Varying a minibinder against an Hpt domain-containing protein from Derxia

Target sequence: MLSRDNPPVFDPAALDRLRIPVGAGQVPLVVTTLRLFIETTPKLANDVIRGLRDGDVDTTRLAAHTLKSNSAIVGAEALAALARDIELKARDGKLESAVASRFEKLYAESVAKLVGALADESRKAGIG

Starting binder, 63 residues: MLFDEVKEKVKDMSDEELYEYMIEIKEKYKDKISKAEYYQIIVYIYFHYFKNPDKDFFDYLAN

The two are predicted to dock like this:
Amino acid sequence: MLSRDNPPVFDPAALDRLRIPVGAGQVPLVVTTLRLFIETTPKLANDVIRGLRDGDVDTTRLAAHTLKSNSAIVGAEALAALARDIELKARDGKLESAVASRFEKLYAESVAKLVGALADESRKAGIG
Amino acid sequence: MLFDEVKEKVKDMSDEELYEYMIEIKEKYKDKISKAEYYQIIVYIYFHYFKNPDKDFFDYLAN
């Protein structure tokens, strides 16, 4: 059983609720959701990294909050947990610039897993 | 279509207005439109329009 104390980088069970039948010719919701995550989060990740380096509490807090939520939807559970920790410290004004490297590595690993999941779901749907 | 109407209406909303509007959409339309259309609306709005999204609220809308 997975726990919040040791979250996986990617939990594929999170995608189960997104596997909803769609009409002929429509892109499956799971594919759309993975594409949206991959397309929208690079800016958020950059904002977290720069905010941590520059001590920009508000930028870091807002970007980390959004990453926490979006990561959880797609099953990027380790990223969601780290984003939650960064958000909480930013709310207290306690940014740790040393976390930026760890965050950057985890984000890259998380995206790599989700790109793989997107490719698998696209093949299942016959679109790529 | 409902999705086009929703997109036009939400583009200027604050998060507080979005919370109330998406509750209304769930109550009024979830059982009246296809699951695919409903879920496309909530996923799209959630990723594009909430400035401070809340996963617990996403879970509420998805149920």
């Amino acid at each position: 059983m997975l726990s919040r104390d040791n979250p996986p980088v990617f939990d594929p069970a999170a995608l189960d609720r997104l596997r909803i039948p769609v009409g002929a010719g429509q892109v499956p919701l799971v594919v759309t959701t993975l594409r949206l995550f991959i397309e929208t989060t690079p800016k958020l990740a950059n904002d977290v990294i720069r905010g941590l380096r520059d001590g920009d509490v508000d930028t870091t807090r807002l970007a980390a909050h959004t990453l926490k939520s979006n990561s959880a939807i797609v099953g990027a559970e380790a990223l969601a947990a780290l984003a939650r920790d960064i958000e909480l410290k930013a709310r207290d004004g306690k940014l740790e610039s040393a976390v930026a490297s760890r965050f950057e590595k985890l984000y890259a690993e998380s995206v790599a897993k989700l790109v793989g999941a997107l490719a698998d779901e696209s093949r299942k749907a016959g679109i790529g | 279509m409902l999705f086009d109407e929703v997109k036009e209406k939400v583009k200027d909303m604050s998060d507080e207005e979005l919370y109330e509007y998406m509750i209304e959409i769930k109550e009024k339309y979830k059982d009246k439109i296809s699951k695919a259309e409903y879920y496309q609306i909530i996923v799209y709005i959630y990723f594009h329009y909430f400035k401070n999204p809340d996963k617990d609220f996403f879970d509420y809308l998805a149920n």

The site on the target is mostly helical. It includes nonpolar Leu18, Leu29, Leu36, Phe37 and Ile73, polar His65, Ser69 and Asn70, and charged Arg17, along with a loop bearing Ile20, Pro21, Val22 and Gln26. All structures and binding outcomes here are computed, not measured. Each variant is compared with its parent, the best design so far.

1. Problem: Rank N52T against the starting design: which is predicted to bind more strongly? Solution: Neither; they look equivalent. Thr52, in a binder loop, rests against target His65, but the start has no reliably modelled binding position, so their contacts cannot be compared. The start remains the parent.

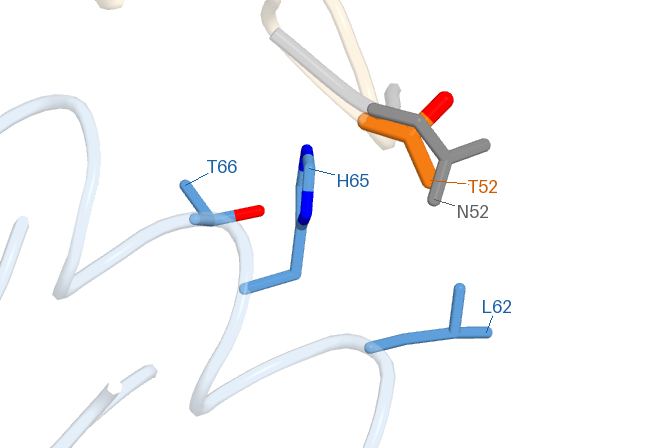
N52T is shown with the old side chain in gray, the new one in orange, and target Leu62, His65 and Thr66 in blue. The close-ups each come from a single predicted structure, whose polar contacts are dashed; the text goes by what most predictions agree on, which may be fewer bonds.

2. Problem: Is H48K expected to increase affinity for the target? Solution: Yes, an increase is expected. Where the parent has no dependable placement, the variant lays Lys48, in binder helix 3, against target Leu36 and forms a salt bridge with target Glu39. Lysine plausibly suits both neighbours, offering a hydrocarbon stem and a positive tip. H48K is carried forward.

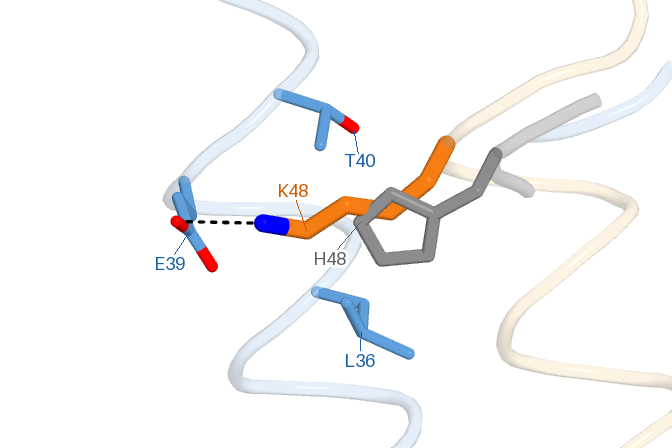
H48K is shown with target Leu36, Glu39 and Thr40.

3. Problem: Is predicted binding lower or higher after F47V? Solution: Much lower. The parent's Phe47, in helix 3, nestles among target Thr33, Leu36, Phe37, Asn70 and Ile73. With valine, the binder can no longer be placed reliably, probably because so short a side chain leaves this largely nonpolar patch unfilled.

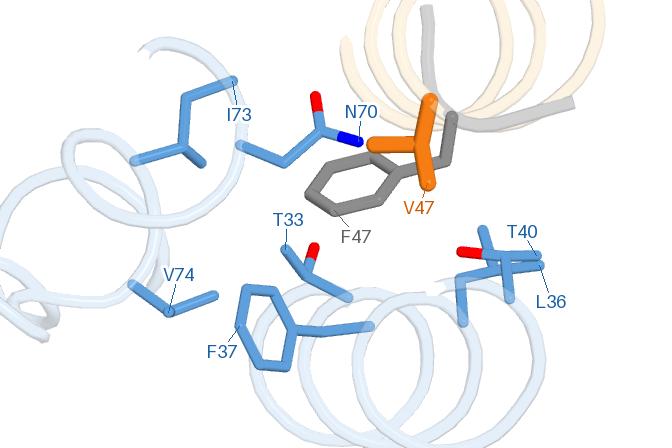
F47V is shown with target residues including Leu36, Phe37 and Ile73.

4. Problem: Could you say whether the modelled binder attaches better after K48R? Solution: No, it attaches less well. Arg48 keeps the salt bridge with target Glu39 but loses lysine's contact with target Leu36. This suggests that positive charge is only part of what lysine supplies.

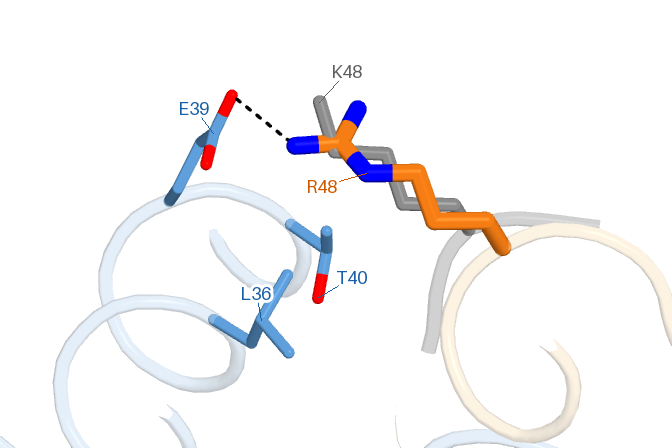
K48R is shown with target Leu36, Glu39 and Thr40.

5. Problem: Is predicted binding preserved, improved or reduced following F47L? Solution: Reduced. The parent's ring sits against target Leu36 and Phe37, whereas the leucine variant has no trustworthy placement. Leucine is hydrophobic too, so the size and flat shape of the ring seem to matter.

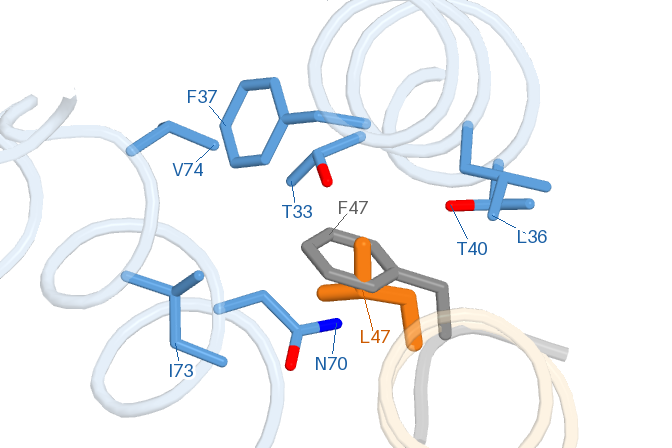
F47L is shown with target residues including Leu36, Phe37 and Ile73.

6. Problem: Rank K35R against the parent: which is predicted to bind more strongly? Solution: Neither; they appear alike. Both side chains reach from binder helix 3 to target Ile20, so exchanging one long, positive residue for another seems to change little. Lys35 stays.

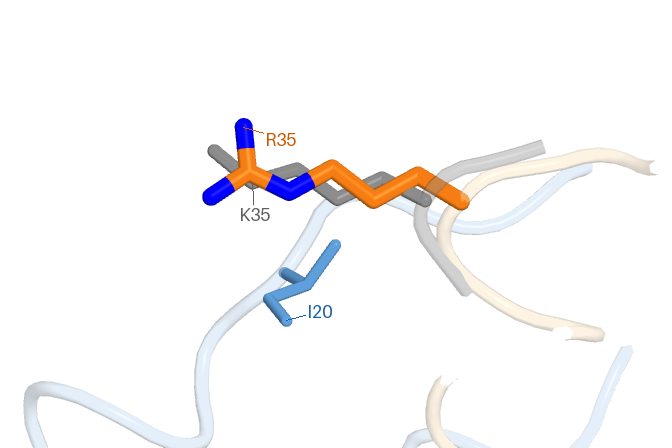
K35R is shown with target Ile20.

7. Problem: Is F58Y expected to increase affinity? Solution: No; a decrease is expected. Phe58, in binder helix 4, touches target Arg17 and Ile73, while Tyr58 keeps only Ile73. New contacts of binder Tyr44 with target Leu36 and binder Lys55 with target Ile73 do not compensate. The added hydroxyl may be unwelcome on this nonpolar surface.

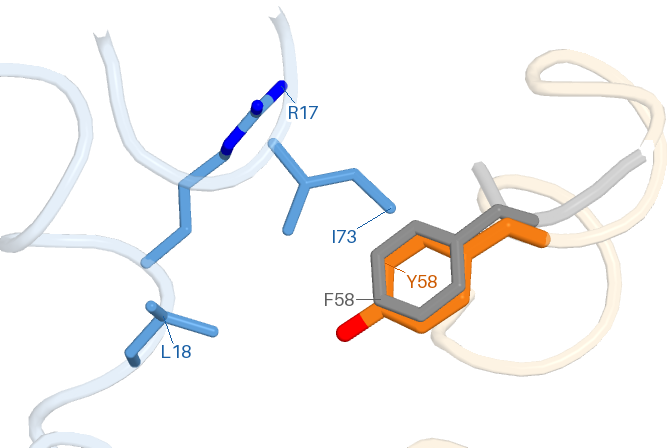
F58Y is shown with target Arg17, Leu18 and Ile73.

8. Problem: Is computed binding lower or higher after V43S? Solution: Neither; it is essentially the same. Val43, in binder helix 3, lies against target Leu29, Thr33 and Leu36, which serine only grazes. Elsewhere, binder Ala36 meets target Gln26, and binder Lys55 gains contact with target Ile73 and a backbone hydrogen bond to Ser69. Binder Pro53 and Phe58 lose target Ser69 and Arg17, respectively. These shifts may balance out, and Val43 stays.

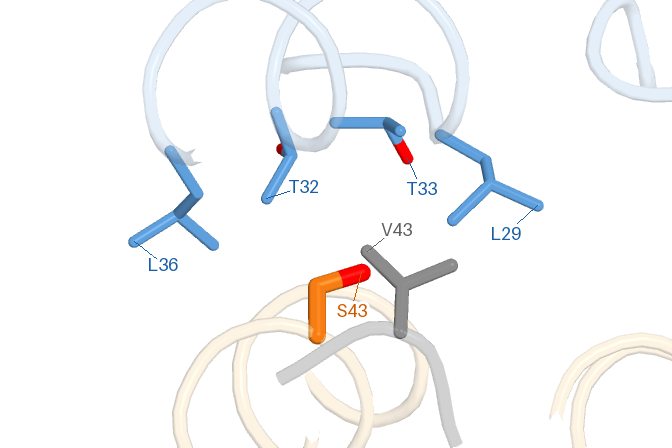
V43S is shown with target Leu29, Thr32, Thr33 and Leu36.

9. Problem: Could you say whether the modelled binder attaches better after P53Q? Solution: No, it attaches less well. Like proline, Gln53 makes a backbone hydrogen bond to target His65 and touches Thr66 and Ser69. It also adds hydrogen bonds to target Ser69 and Asn70, so the contacts do not explain the decline. Perhaps proline's rigidity helps hold this binder loop in shape.

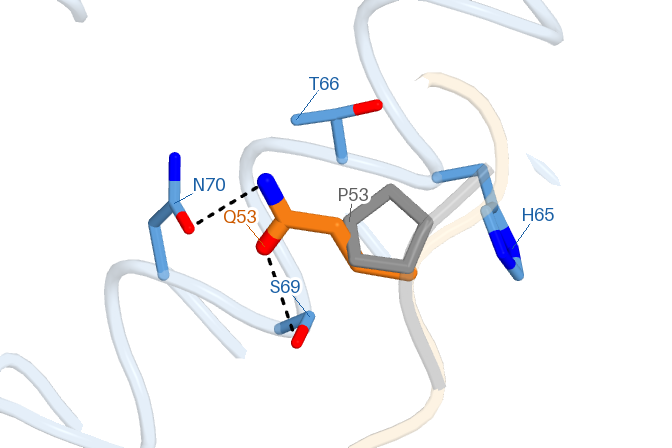
P53Q is shown with target His65, Thr66, Ser69 and Asn70.

10. Problem: Is predicted binding preserved, improved or reduced following F58Q? Solution: Reduced. Gln58 still touches target Arg17 and Ile73 and adds a hydrogen bond to the backbone of Ala72, while binder Pro53 loses contact with target Ser69. As with tyrosine, a more polar side chain seems a poorer match for this surface than phenylalanine.

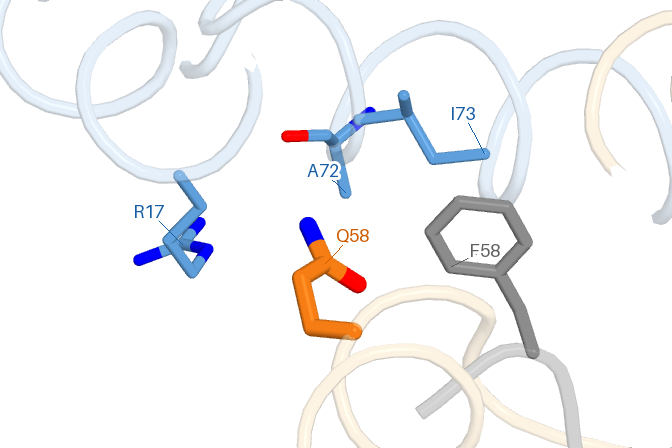
F58Q is shown with target Arg17, Ala72 and Ile73, with the old binder laid onto the new pose.

11. Problem: Rank D59F against the parent: which is predicted to bind more strongly? Solution: The variant appears far stronger. Asp59, in binder helix 4, forms a salt bridge with target Arg17, whereas Phe59 lies across Arg17, Leu18 and Ile73. Covering this hydrocarbon surface is probably worth more than the charge pair. The interface also shifts: binder Lys35 touches target Val22 and hydrogen-bonds to the backbone of Pro21, and binder Ala36 gains a backbone hydrogen bond to target Gln26. Meanwhile, binder Val43 loses target Leu29 and Thr33, and binder Phe47 loses target Ile73. The parent is now H48K+D59F.

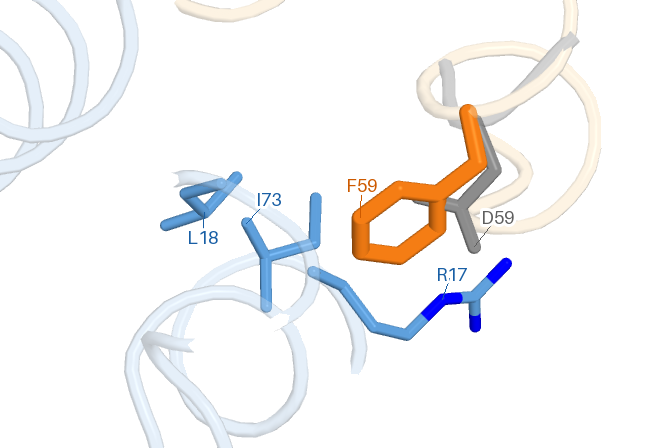
D59F is shown with target Arg17, Leu18 and Ile73, with the old binder laid onto the new pose.

12. Problem: Is A36Y expected to increase affinity? Solution: No; a large decrease is expected. Tyr36, in binder helix 3, still touches target Gln26 and Val27 but lacks alanine's backbone hydrogen bond to Gln26. Binder Lys35 loses its bond to target Pro21, and both it and binder Tyr39 lose target Val22. The bulky ring probably pushes the helix away from the target loop, even though binder Val43 regains target Leu29 and Thr33.

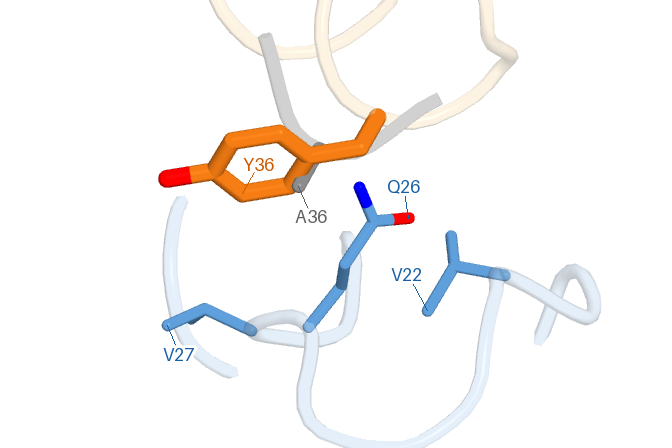
A36Y is shown with target Val22, Gln26 and Val27.

13. Problem: Is predicted binding lower or higher after F47H? Solution: Much lower. His47 keeps target Leu36 and Asn70 but loses Thr33 and Phe37. A flat ring alone is apparently not enough, as histidine is smaller and more polar than phenylalanine.

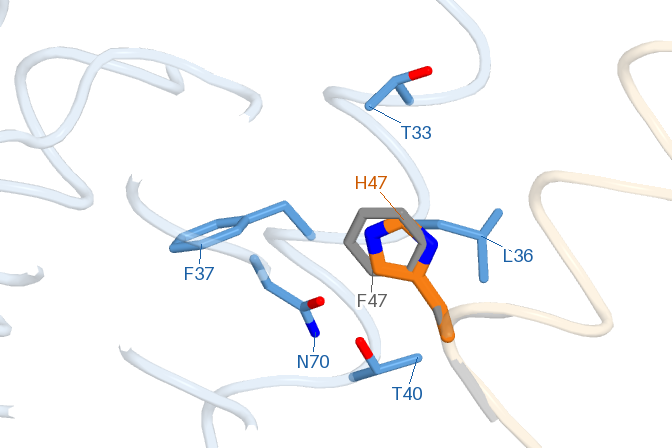
F47H is shown with target Thr33, Leu36, Phe37, Thr40 and Asn70.

14. Problem: Could you say whether the modelled binder attaches better after V43A? Solution: No, it attaches about as before. In this parent, Val43 rests on target Thr32 and Leu36. Alanine merely brushes them and Leu29, and binder Phe58 loses target Leu18. Together with the serine variant, this suggests that close packing at position 43 contributes little. The parent is unchanged.

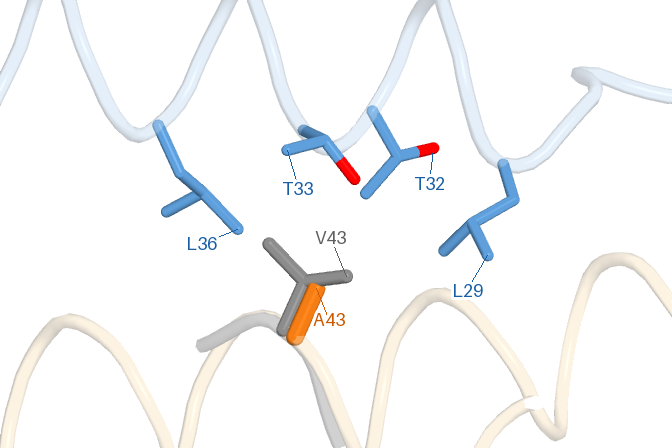
V43A is shown with target Leu29, Thr32, Thr33 and Leu36.

15. Problem: Is computed binding preserved, improved or reduced following A62L? Solution: Preserved. Ala62, in binder helix 4, hardly reaches target Ile20 and Leu29, while leucine settles against both. Binder Val43 and Phe47 regain target Thr33 and Ile73, respectively. However, the hydrogen bonds from binder Lys35 to target Pro21 and binder Ala36 to target Gln26 disappear, and binder Phe59 loses target Leu18. Gains and losses plausibly cancel, and Ala62 stays.

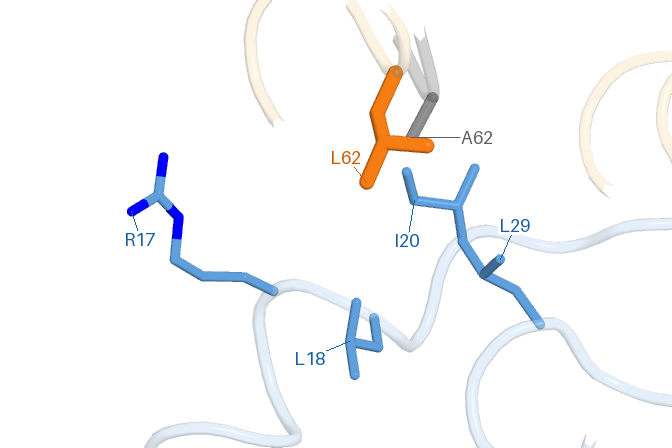
A62L is shown with target Arg17, Leu18, Ile20 and Leu29.

16. Problem: Rank K55L against the parent: which is predicted to bind more strongly? Solution: The parent. Its Lys55, in helix 4, touches target Ala72 and Ile73. Leucine reaches only Ile73, which binder Phe47 also regains. Lysine's long, flexible stem may span this surface better than a shorter, branched side chain.

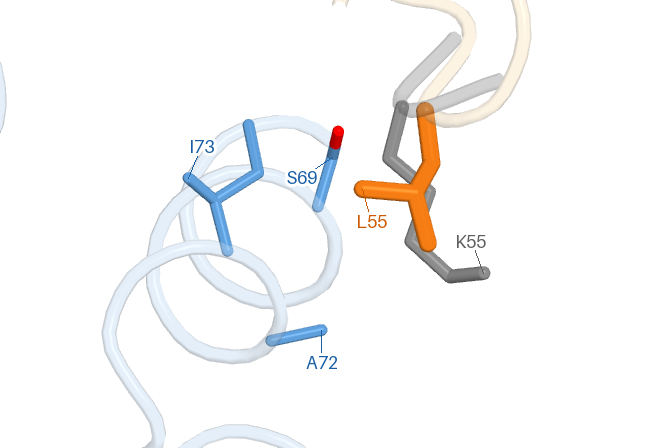
K55L is shown with target Ser69, Ala72 and Ile73.

17. Problem: Is F59E expected to increase affinity? Solution: No; a large decrease is expected. Glu59 forms a salt bridge with target Arg17 but gives up the ring's packing against Arg17, Leu18 and Ile73. Binder Lys35 loses target Pro21 and Val22, and binder Ala36 loses its hydrogen bond to target Gln26. New contacts with target Ile20, Val22 and Leu29, from binder Lys35, Ala36 and Val43 respectively, do not make up the difference. Like aspartate, glutamate probably leaves the nonpolar patch poorly covered.

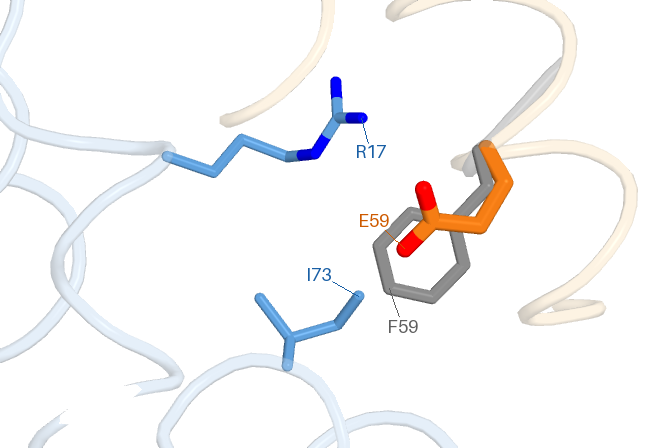
F59E is shown with target Arg17 and Ile73, with the old binder laid onto the new pose.

The best design overall is H48K+D59F, which has a confidently modelled interface and is predicted to bind far better than the start.

Final sequence: MLFDEVKEKVKDMSDEELYEYMIEIKEKYKDKISKAEYYQIIVYIYFKYFKNPDKDFFFYLAN

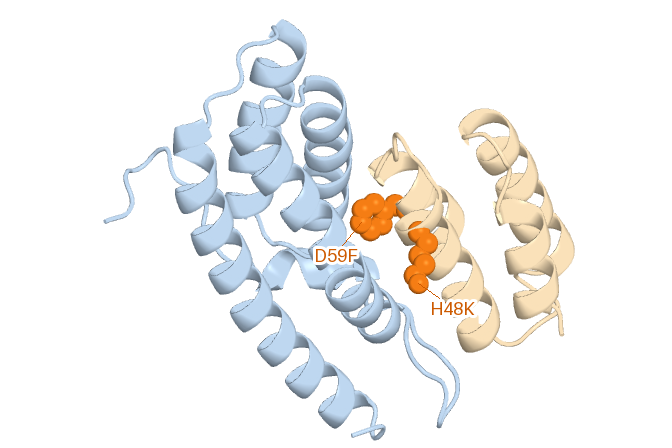
The final complex is shown with the target in pale blue, the binder in pale orange, and the side chains that differ from the start as orange spheres.

Against this target, the predictions favor large, nonpolar rings at three binder positions: Phe47 against target Leu36 and Phe37, and Phe58 and Phe59 against target Leu18 and Ile73. Around them, they favor lysine at binder positions 48 and 55, apparently for its long stem. In the final model, Lys48 lies against target Leu36 and Thr40 without its earlier salt bridge, and Lys55 spans target Ala72 and Ile73. They also favor a small residue at binder position 36, beside the target loop, and proline at 53, beside target His65. Binder positions 35, 43 and 62 tolerate the substitutions tried.

The predictions disfavor smaller side chains at binder position 47, added polarity at 58, acids at 59 and a bulky ring at 36. A new hydrogen bond or salt bridge is not expected to repay the loss of a well-placed phenylalanine.